Our target is heat shock protein 15 from Paracoccus: MTDSPDGLRLDKWLFFARVFKSRAIAVERVEGGGVRVNDQPCNKPGKLVRPGDRVVVSAFGQVRALEITALGQRRGPATEAQALYHDLDEPA

Our starting binder is an antibody Fv: VH: EVQLVQSGAEVKKPGSSVKVSCKASGGTFSLSAISWVRQAPGQGLEWMGGIGLLGNETNYAQKFQGRVTITADESTSTAYMELSSLRSEDTAVYYCARRDLFSSEYGVSWGQGTLVTVSS VL: NFMLTQPHSVSESPGKTVTISCTRSSGSIGKYYVYWYQQRPGSAPTTVIYRGTERPSGVPDRFSGSIDSSSNSASLTISGLKTEDEADYYCQSYDYSISETVFGGGTKLTVL

Here is the predicted structure of the unmutated complex.
């Protein structure tokens, strides 16, 4: 069971949220130790994530803490992607 | 406390490269990002690029794309910036700056700066 | 892309109050944190305000930061000016949606 109503693979979510340019890069960065989920290192691109999970990740030369707010259906434009998370190191 | 110590001043000829180091101490290295910022004489601060240290993910300013390379070594807590094809206009003080995720006490920490002089 | 515009210079007498503006050209100033740096001549920058309004340990409470959504600007306010406050001041912001890190052009503060 890869995708369920209750969760989405971490690598897919990172791709939909435009954290990374491609899904292959998301897979590589997760496997390479570039991501934490709920304060724990995560090297499994297939880890299911859900709204409310917190993802710490390096992207675009920065370190970010993102709270997942939606899983998404596709990699849409930037405004759609931004609706999938709240950056915890940004103003409310 | 977070501290950043940079390598010493360099004098370079046009067309050569320079590699500046930035050794970090304090905080959690992997939960931080390091930016490289330069300042030409009498000028303001100019962002060159940065690296997110969880997984060494980089981004470069368009002006420097193709000439700048930013790397990091977690085992030594050191970041590096290499600028190639140097011109006289690259004469500047080069700073590293570190932002820790959720750092509430010191904000952004700055290295002391590295003067790079490009002259024939 | 966006720009952060600061006045080139400001001046004020010791004991008085000065405000340095930082106006964002496009997008909302309040969506992303603004940082303020002080740079004395010959020295590296140091942070005086982070996350828009917070002071690092050791920065006097006469330094304050604010955000004004109506003018789309951030401000650094220094009250009780001292001669040691004479420096260049830079604002900075990062916009993750367009992957931009932007510094303001800097403001020279003269205390006279």
């Amino acid at each position: 069971m890869t995708d369920s109503p209750d969760g989405l693979r971490l690598d897919k979510w990172l791709f939909f949220a435009r954290v990374f340019k491609s899904r292959a890069i998301a897979v590589e960065r997760v496997e390479g130790g570039g991501v934490r989920v709920n304060d724990q290192p995560c090297n499994k691109p297939g880890k299911l994530v859900r709204p409310g999970d917190r993802v710490v990740v390096s992207a675009f030369g920065q370190v970010r803490a993102l709270e997942i707010t939606a899983l998404g259906q596709r990699r849409g434009p930037a405004t759609e992607a931004q609706a999938l998370y709240h950056d915890l190191d940004e103003p409310a | 406390e977070v501290q950043l110590v940079q390598s010493g001043a360099e004098v370079k000829k046009p067309g050569s490269s320079v590699k500046v180091s930035c050794k970090a101490s304090g905080g959690t290295f992997s939960l931080s990002a390091i930016s490289w910022v330069r300042q030409a004489p009498g000028q303001g601060l100019e962002w060159m690029g940065g690296i997110g240290l969880l997984g060494n993910e980089t981004n470069y300013a368009q002006k420097f794309q193709g000439r700048v390379t930013i790397t990091a070594d977690e085992s030594t807590s050191t970041a590096y910036m290499e600028l190639s094809s140097l011109r006289s206009e690259d004469t500047a003080v080069y700073y590293c700056a570190r932002r820790d995720l959720f750092s509430s006490e010191y904000g952004v920490s700055w290295g002391q700066g590295t003067l790079v002089t490009v002259s024939s | 892309n966006f720009m952060l515009t600061q006045p080139h210079s400001v001046s004020e007498s010791p004991g008085k109050t000065v405000t340095i503006s930082c106006t964002r050209s496009s997008g909302s100033i309040g969506k992303y944190y603004v940082y303020w740096y002080q740079q004395r001549p010959g020295s590296a920058p140091t942070t005086v305000i982070y996350r828009g309004t917070e002071r690092p340990s050791g920065v006097p409470d006469r330094f304050s930061g604010s955000i004004d959504s109506s003018s789309n600007s951030a401000s650094l306010t220094i009250s009780g000016l001292k001669t040691e406050d004479e420096a260049d001041y830079y604002c900075q912001s990062y916009d993750y949606s367009i992957s931009e890190t932007v510094f303001g052009g800097g403001t020279k503060l003269t205390v006279l």

Everything we say here about structure and binding comes from computed predictions, not measurements. Binder residues carry H: for the heavy chain or L: for the light, and target residues have no prefix. Numbering runs sequentially along each chain rather than following an antibody scheme.

The site centres on two target strands, Val56 to Ala59 and Gln62 to Ala65, joined by a turn at Phe60 and Gly61. The binder's CDR-H2 loop meets the first strand, the turn and nearby Arg29. CDR-H3 lies against the second strand and reaches Asp89. The light chain touches the region around the turn, along with Gln82 and the loop from Asp89 to Pro91. This design is our first running best.

## Trial 1: H:R99H

We begin in CDR-H3 with H:R99H, and predicted affinity falls sharply. H:Arg99 hydrogen-bonds to the backbone of Val63 and forms a salt bridge with Asp89. Histidine is shorter and mostly uncharged, so it probably cannot do both jobs, though the variant has no reliable pose to inspect.

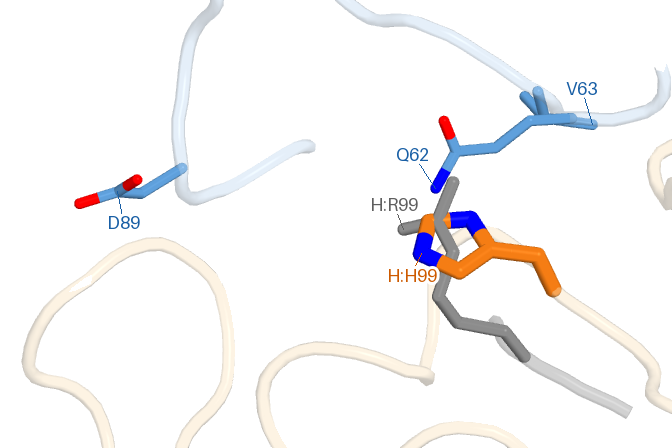
H:R99H beside Gln62, Val63 and Asp89, with the old side chain gray, the new one orange and target residues blue. Dashes in these pictures mark polar contacts in a single prediction; the description keeps to bonds found in a majority of the models.

## Trial 2: H:R99T

Threonine at the same position, H:R99T, ranks far worse than the running best. The model cannot place this binder with confidence. Threonine can hydrogen-bond, but it presumably lacks the reach for Val63, and it offers Asp89 no charge.

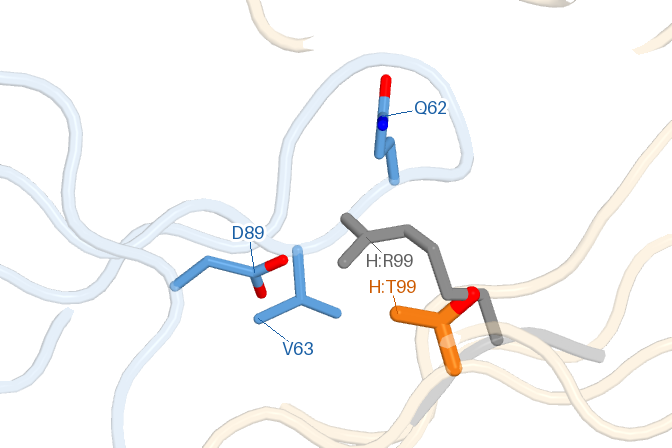
H:R99T with Gln62, Val63 and Asp89.

## Trial 3: H:E57T and L:R51H

Pairing H:E57T with L:R51H makes the design much less likely to bind, by the model. In the running best, H:Glu57 pairs with Arg29 and hydrogen-bonds to the turn's backbone, while L:Arg51 in CDR-L2 pairs with Asp89. Losing those salt bridges is a plausible cause, but the new pose is uncertain and we cannot separate the mutations.

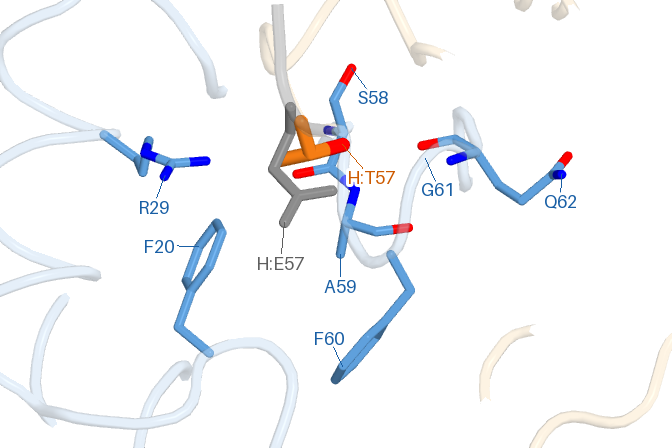
H:E57T laid onto the earlier pose, with Phe20, Arg29 and Ser58 through Gln62.

## Trial 4: H:N56G

In CDR-H2, H:N56G is expected to hurt badly. H:Asn56 has no steady contact with the target and the variant has no dependable pose, so contacts do not explain this. Perhaps glycine loosens the loop that positions H:Leu54 and H:Glu57.

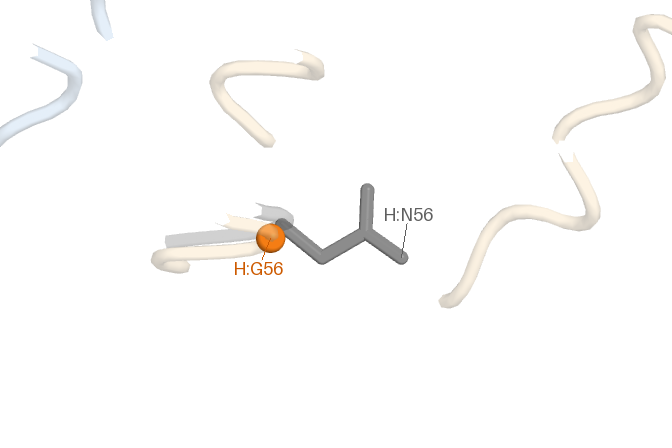
H:N56G laid onto the earlier pose, with no target residue near enough to draw.

## Trial 5: H:R99A

With H:R99A, predicted affinity drops steeply. No convincing complex emerges. Alanine leaves only a methyl group where arginine reaches Val63 and Asp89, which supports the idea that this position needs a long, positively charged side chain.

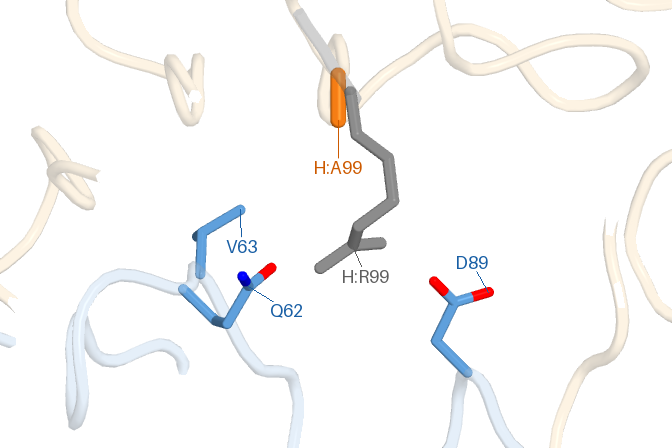
H:R99A laid onto the earlier pose, near Gln62, Val63 and Asp89.

## Trial 6: H:A33M

Over in CDR-H1, H:A33M is predicted to impair binding severely. The small H:Ala33 rests against Gln62. Methionine may be too large for that space, although without a trustworthy pose, crowding remains an inference.

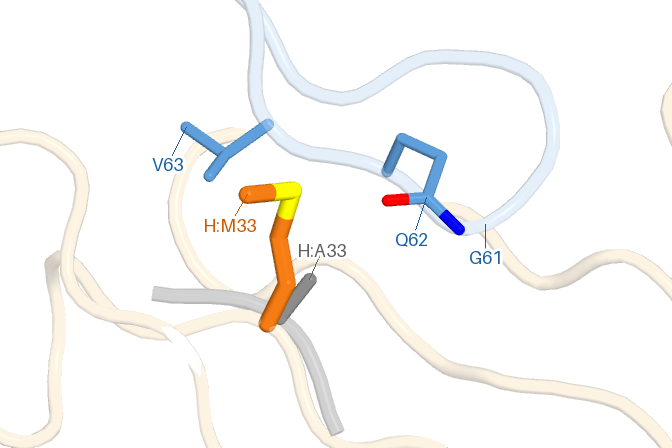
H:A33M laid onto the earlier pose, near Gly61, Gln62 and Val63.

## Trial 7: H:E57D and H:L101Y

Together, H:E57D and H:L101Y rank worse. H:Asp57 keeps the salt bridge to Arg29 and the hydrogen bonds to the turn. H:Leu101 lies against Val63, Arg64, Ala65 and Asp89, whereas tyrosine touches only Ala65. Nearby, H:Arg99 loses its bond to Val63 and H:Phe102 leaves Ala65, suggesting that the bulky ring displaces CDR-H3.

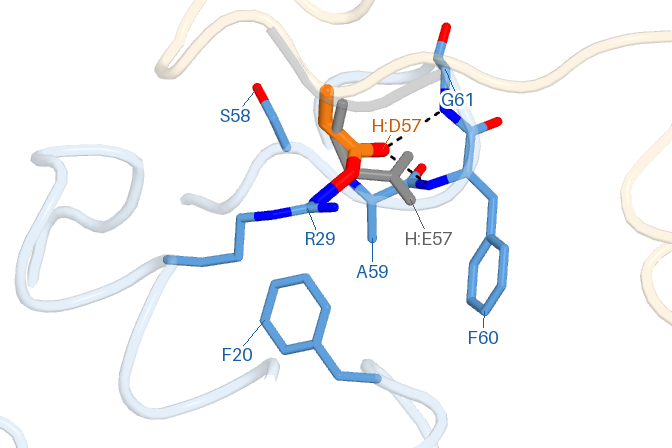
H:E57D with Phe20, Arg29 and Ser58 through Gly61.

## Trial 8: H:E57D

Now take H:E57D alone: predicted affinity rises, and this becomes the running best. Aspartate still pairs with Arg29 and bonds to the backbone of Phe60 and Gly61, although it no longer packs against Phe60, and H:Leu101 loses touch with Asp89. The shorter acid may hold the same partners with less flexibility to give up. The comparison also points to H:L101Y as the liability in the previous trial.

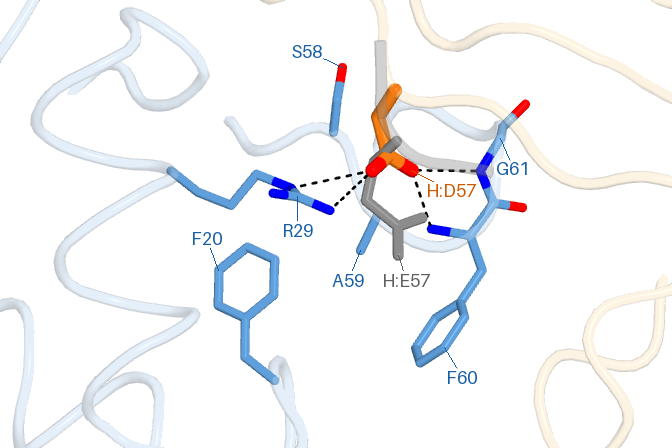
H:E57D amid Phe20, Arg29 and Ser58 through Gly61.

## Trial 9: L:R51H and L:Y96E

Carrying H:Asp57 forward, we add L:R51H and L:Y96E, a pair that is expected to hurt. The salt bridge from L:Arg51 to Asp89 disappears, as does the packing of L:Tyr96 against Arg64. You might expect glutamate to pair with Arg64, but neither new residue holds a steady contact. Either loss could be responsible.

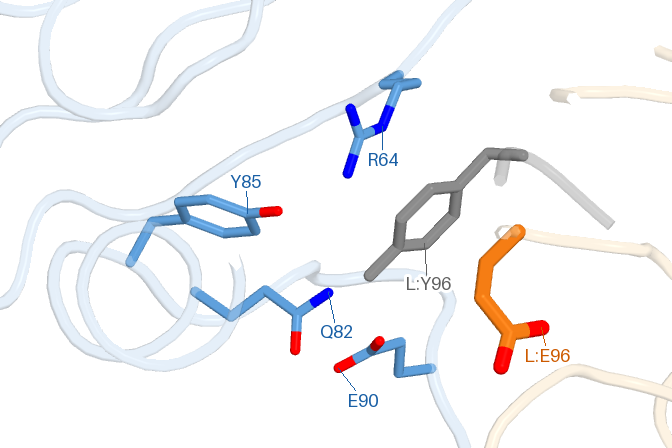
L:Y96E with Arg64, Gln82, Tyr85 and Glu90.

## Trial 10: H:N59T and H:L101Y

The combination of H:N59T and H:L101Y ranks far worse. In the running best, H:Asn59 leans on Phe60, and H:Leu101 fits against Val56 and Val63 through Ala65. The variant cannot be placed reliably. We already have reason to suspect the tyrosine, but the threonine's share is unknown.

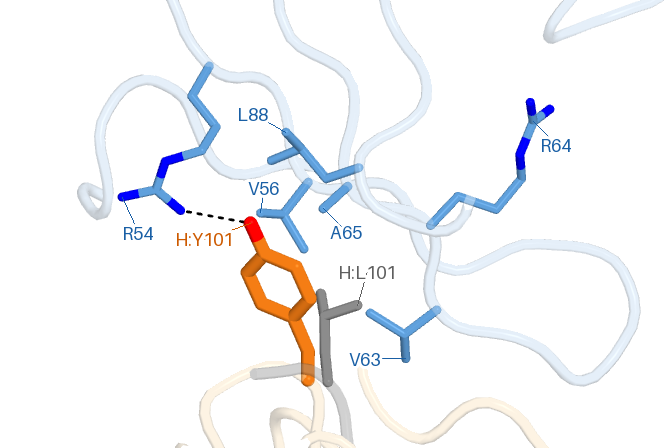
H:L101Y with Arg54, Val56, Val63 through Ala65, and Leu88.

## Trial 11: H:L54A

After H:L54A, the design is much less likely to bind, by the model. H:Leu54 covers Gly34, Val35, Arg36 and Val56, and its backbone bonds to Ser58. Alanine could in principle keep that bond, so lost hydrophobic packing is the likelier cause, though the new pose is too uncertain to confirm it.

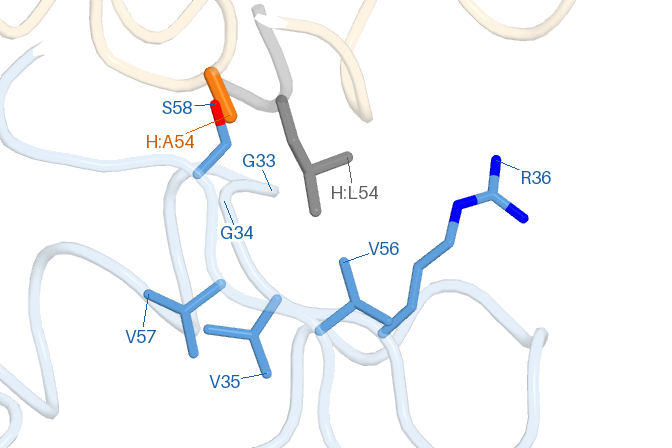
H:L54A with Gly33 through Arg36 and Val56 through Ser58.

## Trial 12: L:Y33P

In CDR-L1, L:Y33P leaves predicted affinity about the same, so the running best stands. L:Tyr33 lies along Asp89, Glu90 and Pro91, while proline touches only Asp89. The neighbours adjust: L:Tyr32 leaves Glu90 and takes over from L:Lys31 in bonding to Gln82, and L:Arg51 gains packing against Asp89. The aromatic ring appears dispensable.

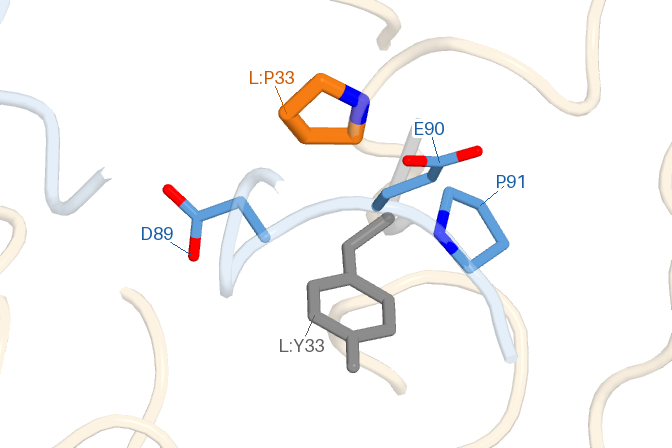
L:Y33P beside Asp89, Glu90 and Pro91.

## Trial 13: L:Y33N and L:S99G

Combining L:Y33N with L:S99G is predicted to improve binding, and both join the running best. L:Asn33 has no steady contact with the loop that tyrosine covers, and L:Gly99 only grazes Phe60, where serine packs. Elsewhere, L:Arg51 gains a hydrogen bond to Asp89's backbone, H:Leu101 regains Asp89 and L:Tyr32 meets Pro91, while L:Lys31 releases Gln82. Smaller side chains may let their neighbours settle, but neither mutation can take the credit alone.

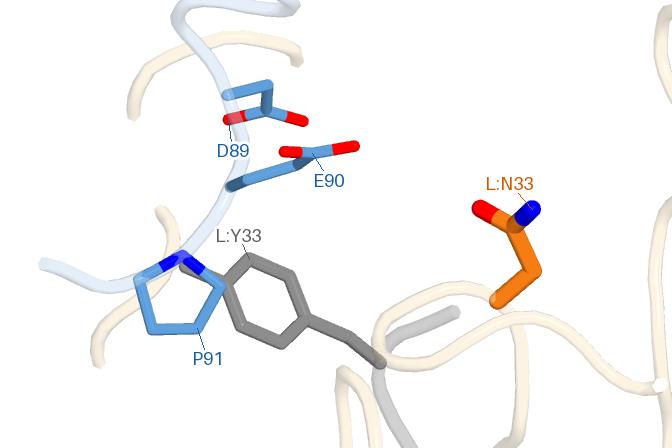
L:Y33N beside Asp89, Glu90 and Pro91.

## Trial 14: H:A33I and H:L101R

Next come H:A33I and H:L101R, and predicted affinity falls a long way. With no credible pose, we reason from the old contacts. Isoleucine adds bulk where H:Ala33 meets Gln62, and arginine puts a positive charge where H:Leu101 packs beside Val63 and Arg64. Either could spoil the fit.

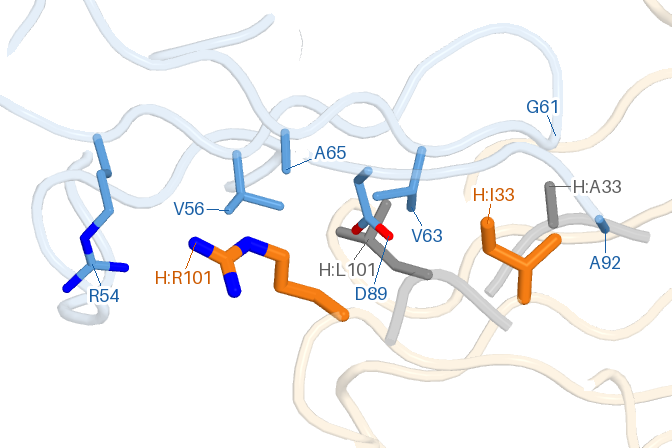
H:L101R and H:A33I with Arg54, Val56, Gly61, Val63, Ala65, Asp89 and Ala92.

## Trial 15: L:Y94N

In CDR-L3, L:Y94N is expected to help, and we carry it forward. L:Tyr94 rests on Gln62, which asparagine hardly reaches. The gains appear in CDR-L1: L:Asn33 now hydrogen-bonds with Asp89 and Glu90, and L:Lys31 recovers Gln82. Meanwhile, L:Tyr32 gives up packing against Glu90 and Pro91, and L:Arg51 against Pro91. Removing the ring may let the light chain shift toward a better polar fit.

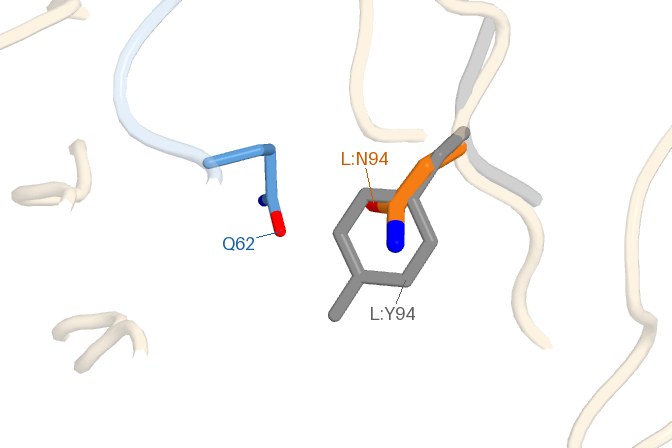
L:Y94N next to Gln62.

## Trial 16: H:D57I and L:R51Q

The variant with H:D57I and L:R51Q ranks worse than the new running best. Isoleucine touches Arg29 and Ser58 and has a backbone bond with Gly61, but it loses aspartate's salt bridge and its bond to Phe60. Glutamine only brushes Asp89, the partner of L:Arg51. Lost charge pairing probably matters, though we cannot say at which position it matters more.

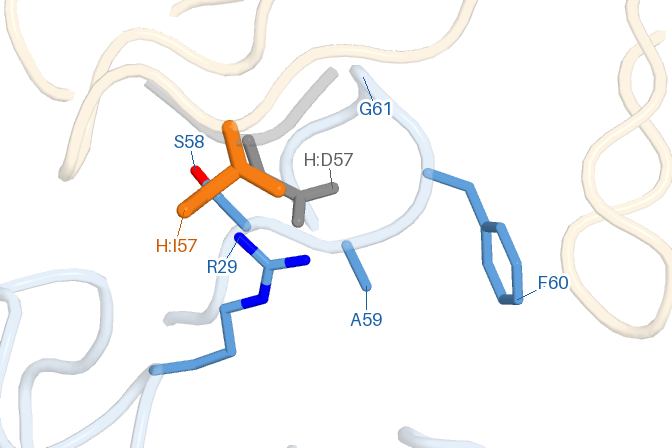
H:D57I with Arg29 and Ser58 through Gly61.

## Trial 17: H:L53P and H:D57N

Within CDR-H2, H:L53P plus H:D57N is predicted to impair binding greatly. The model finds no settled placement. H:Leu53 scarcely touches Ser58, but proline could distort the loop, while asparagine removes the charge that H:Asp57 offers Arg29. This trial cannot tell those effects apart.

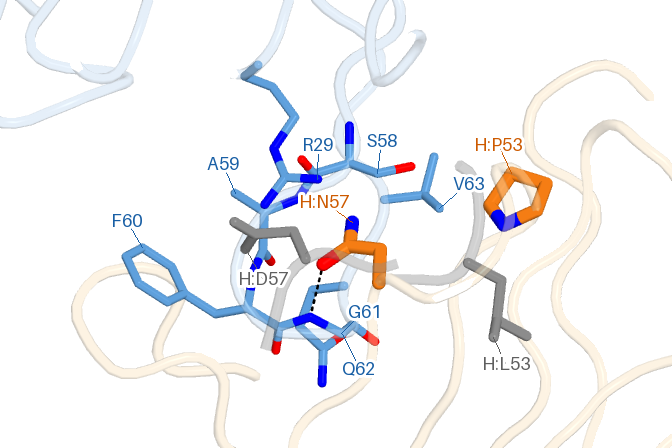
H:D57N and H:L53P with Arg29 and Ser58 through Val63.

## Trial 18: H:G50A and H:R99P

With H:G50A and H:R99P, the design ranks far worse. H:Ala50 packs against Gly61, which glycine only skims, but proline loses arginine's links to Gln62, Val63 and Asp89. Despite some new contacts elsewhere, H:Ile51 and H:Asn59 lose their hydrogen bonds to the turn, and H:Phe102 leaves Leu88. Given the earlier single mutations, removing H:Arg99 is the likelier cause.

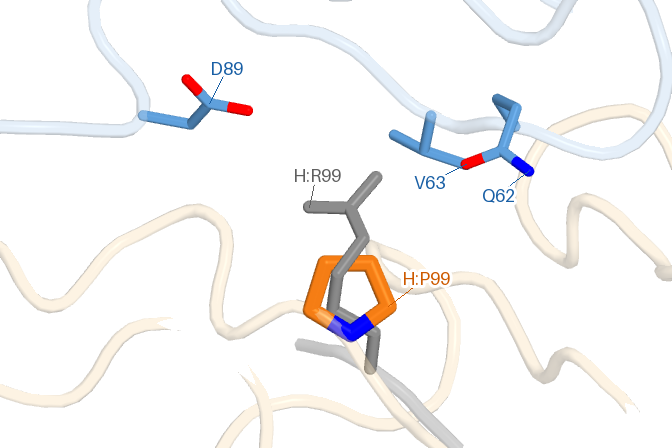
H:R99P with Gln62, Val63 and Asp89.

## The overall best

The best design is the one from trial 15, carrying H:E57D, L:Y33N, L:Y94N and L:S99G. It ranks far better than the start, and its interface is predicted with confidence.

Here is its sequence: VH: EVQLVQSGAEVKKPGSSVKVSCKASGGTFSLSAISWVRQAPGQGLEWMGGIGLLGNDTNYAQKFQGRVTITADESTSTAYMELSSLRSEDTAVYYCARRDLFSSEYGVSWGQGTLVTVSS VL: NFMLTQPHSVSESPGKTVTISCTRSSGSIGKYNVYWYQQRPGSAPTTVIYRGTERPSGVPDRFSGSIDSSSNSASLTISGLKTEDEADYYCQSNDYSIGETVFGGGTKLTVL

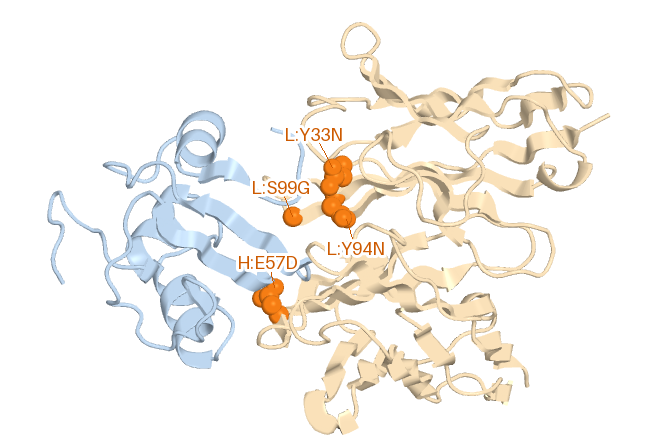
The final complex, with the target pale blue, the binder pale orange and side chains that differ from the start as orange spheres.

So what does this target want? The predictions favor matched charges on either side of its two strands. They favor H:Arg99, long enough to link Gln62, Val63 and Asp89, and an acid at H:57, preferably aspartate, facing Arg29 and the turn. L:Arg51 also looks worth keeping opposite Asp89, although it is never changed alone.

For packing, the predictions favor leucine at H:54, over Gly34 to Arg36 and Val56, and at H:101, along Val63 to Ala65. They also favor a small alanine at H:33 against Gln62. In the light chain they lean toward smaller residues: asparagine at L:94, and asparagine at L:33 together with glycine at L:99.

By the same predictions, avoid neutralizing the salt bridges, shrinking H:Leu54, or adding bulk at H:33 or H:101. Avoid glycine at H:56 too, where asparagine appears to matter without any steady contact with the target.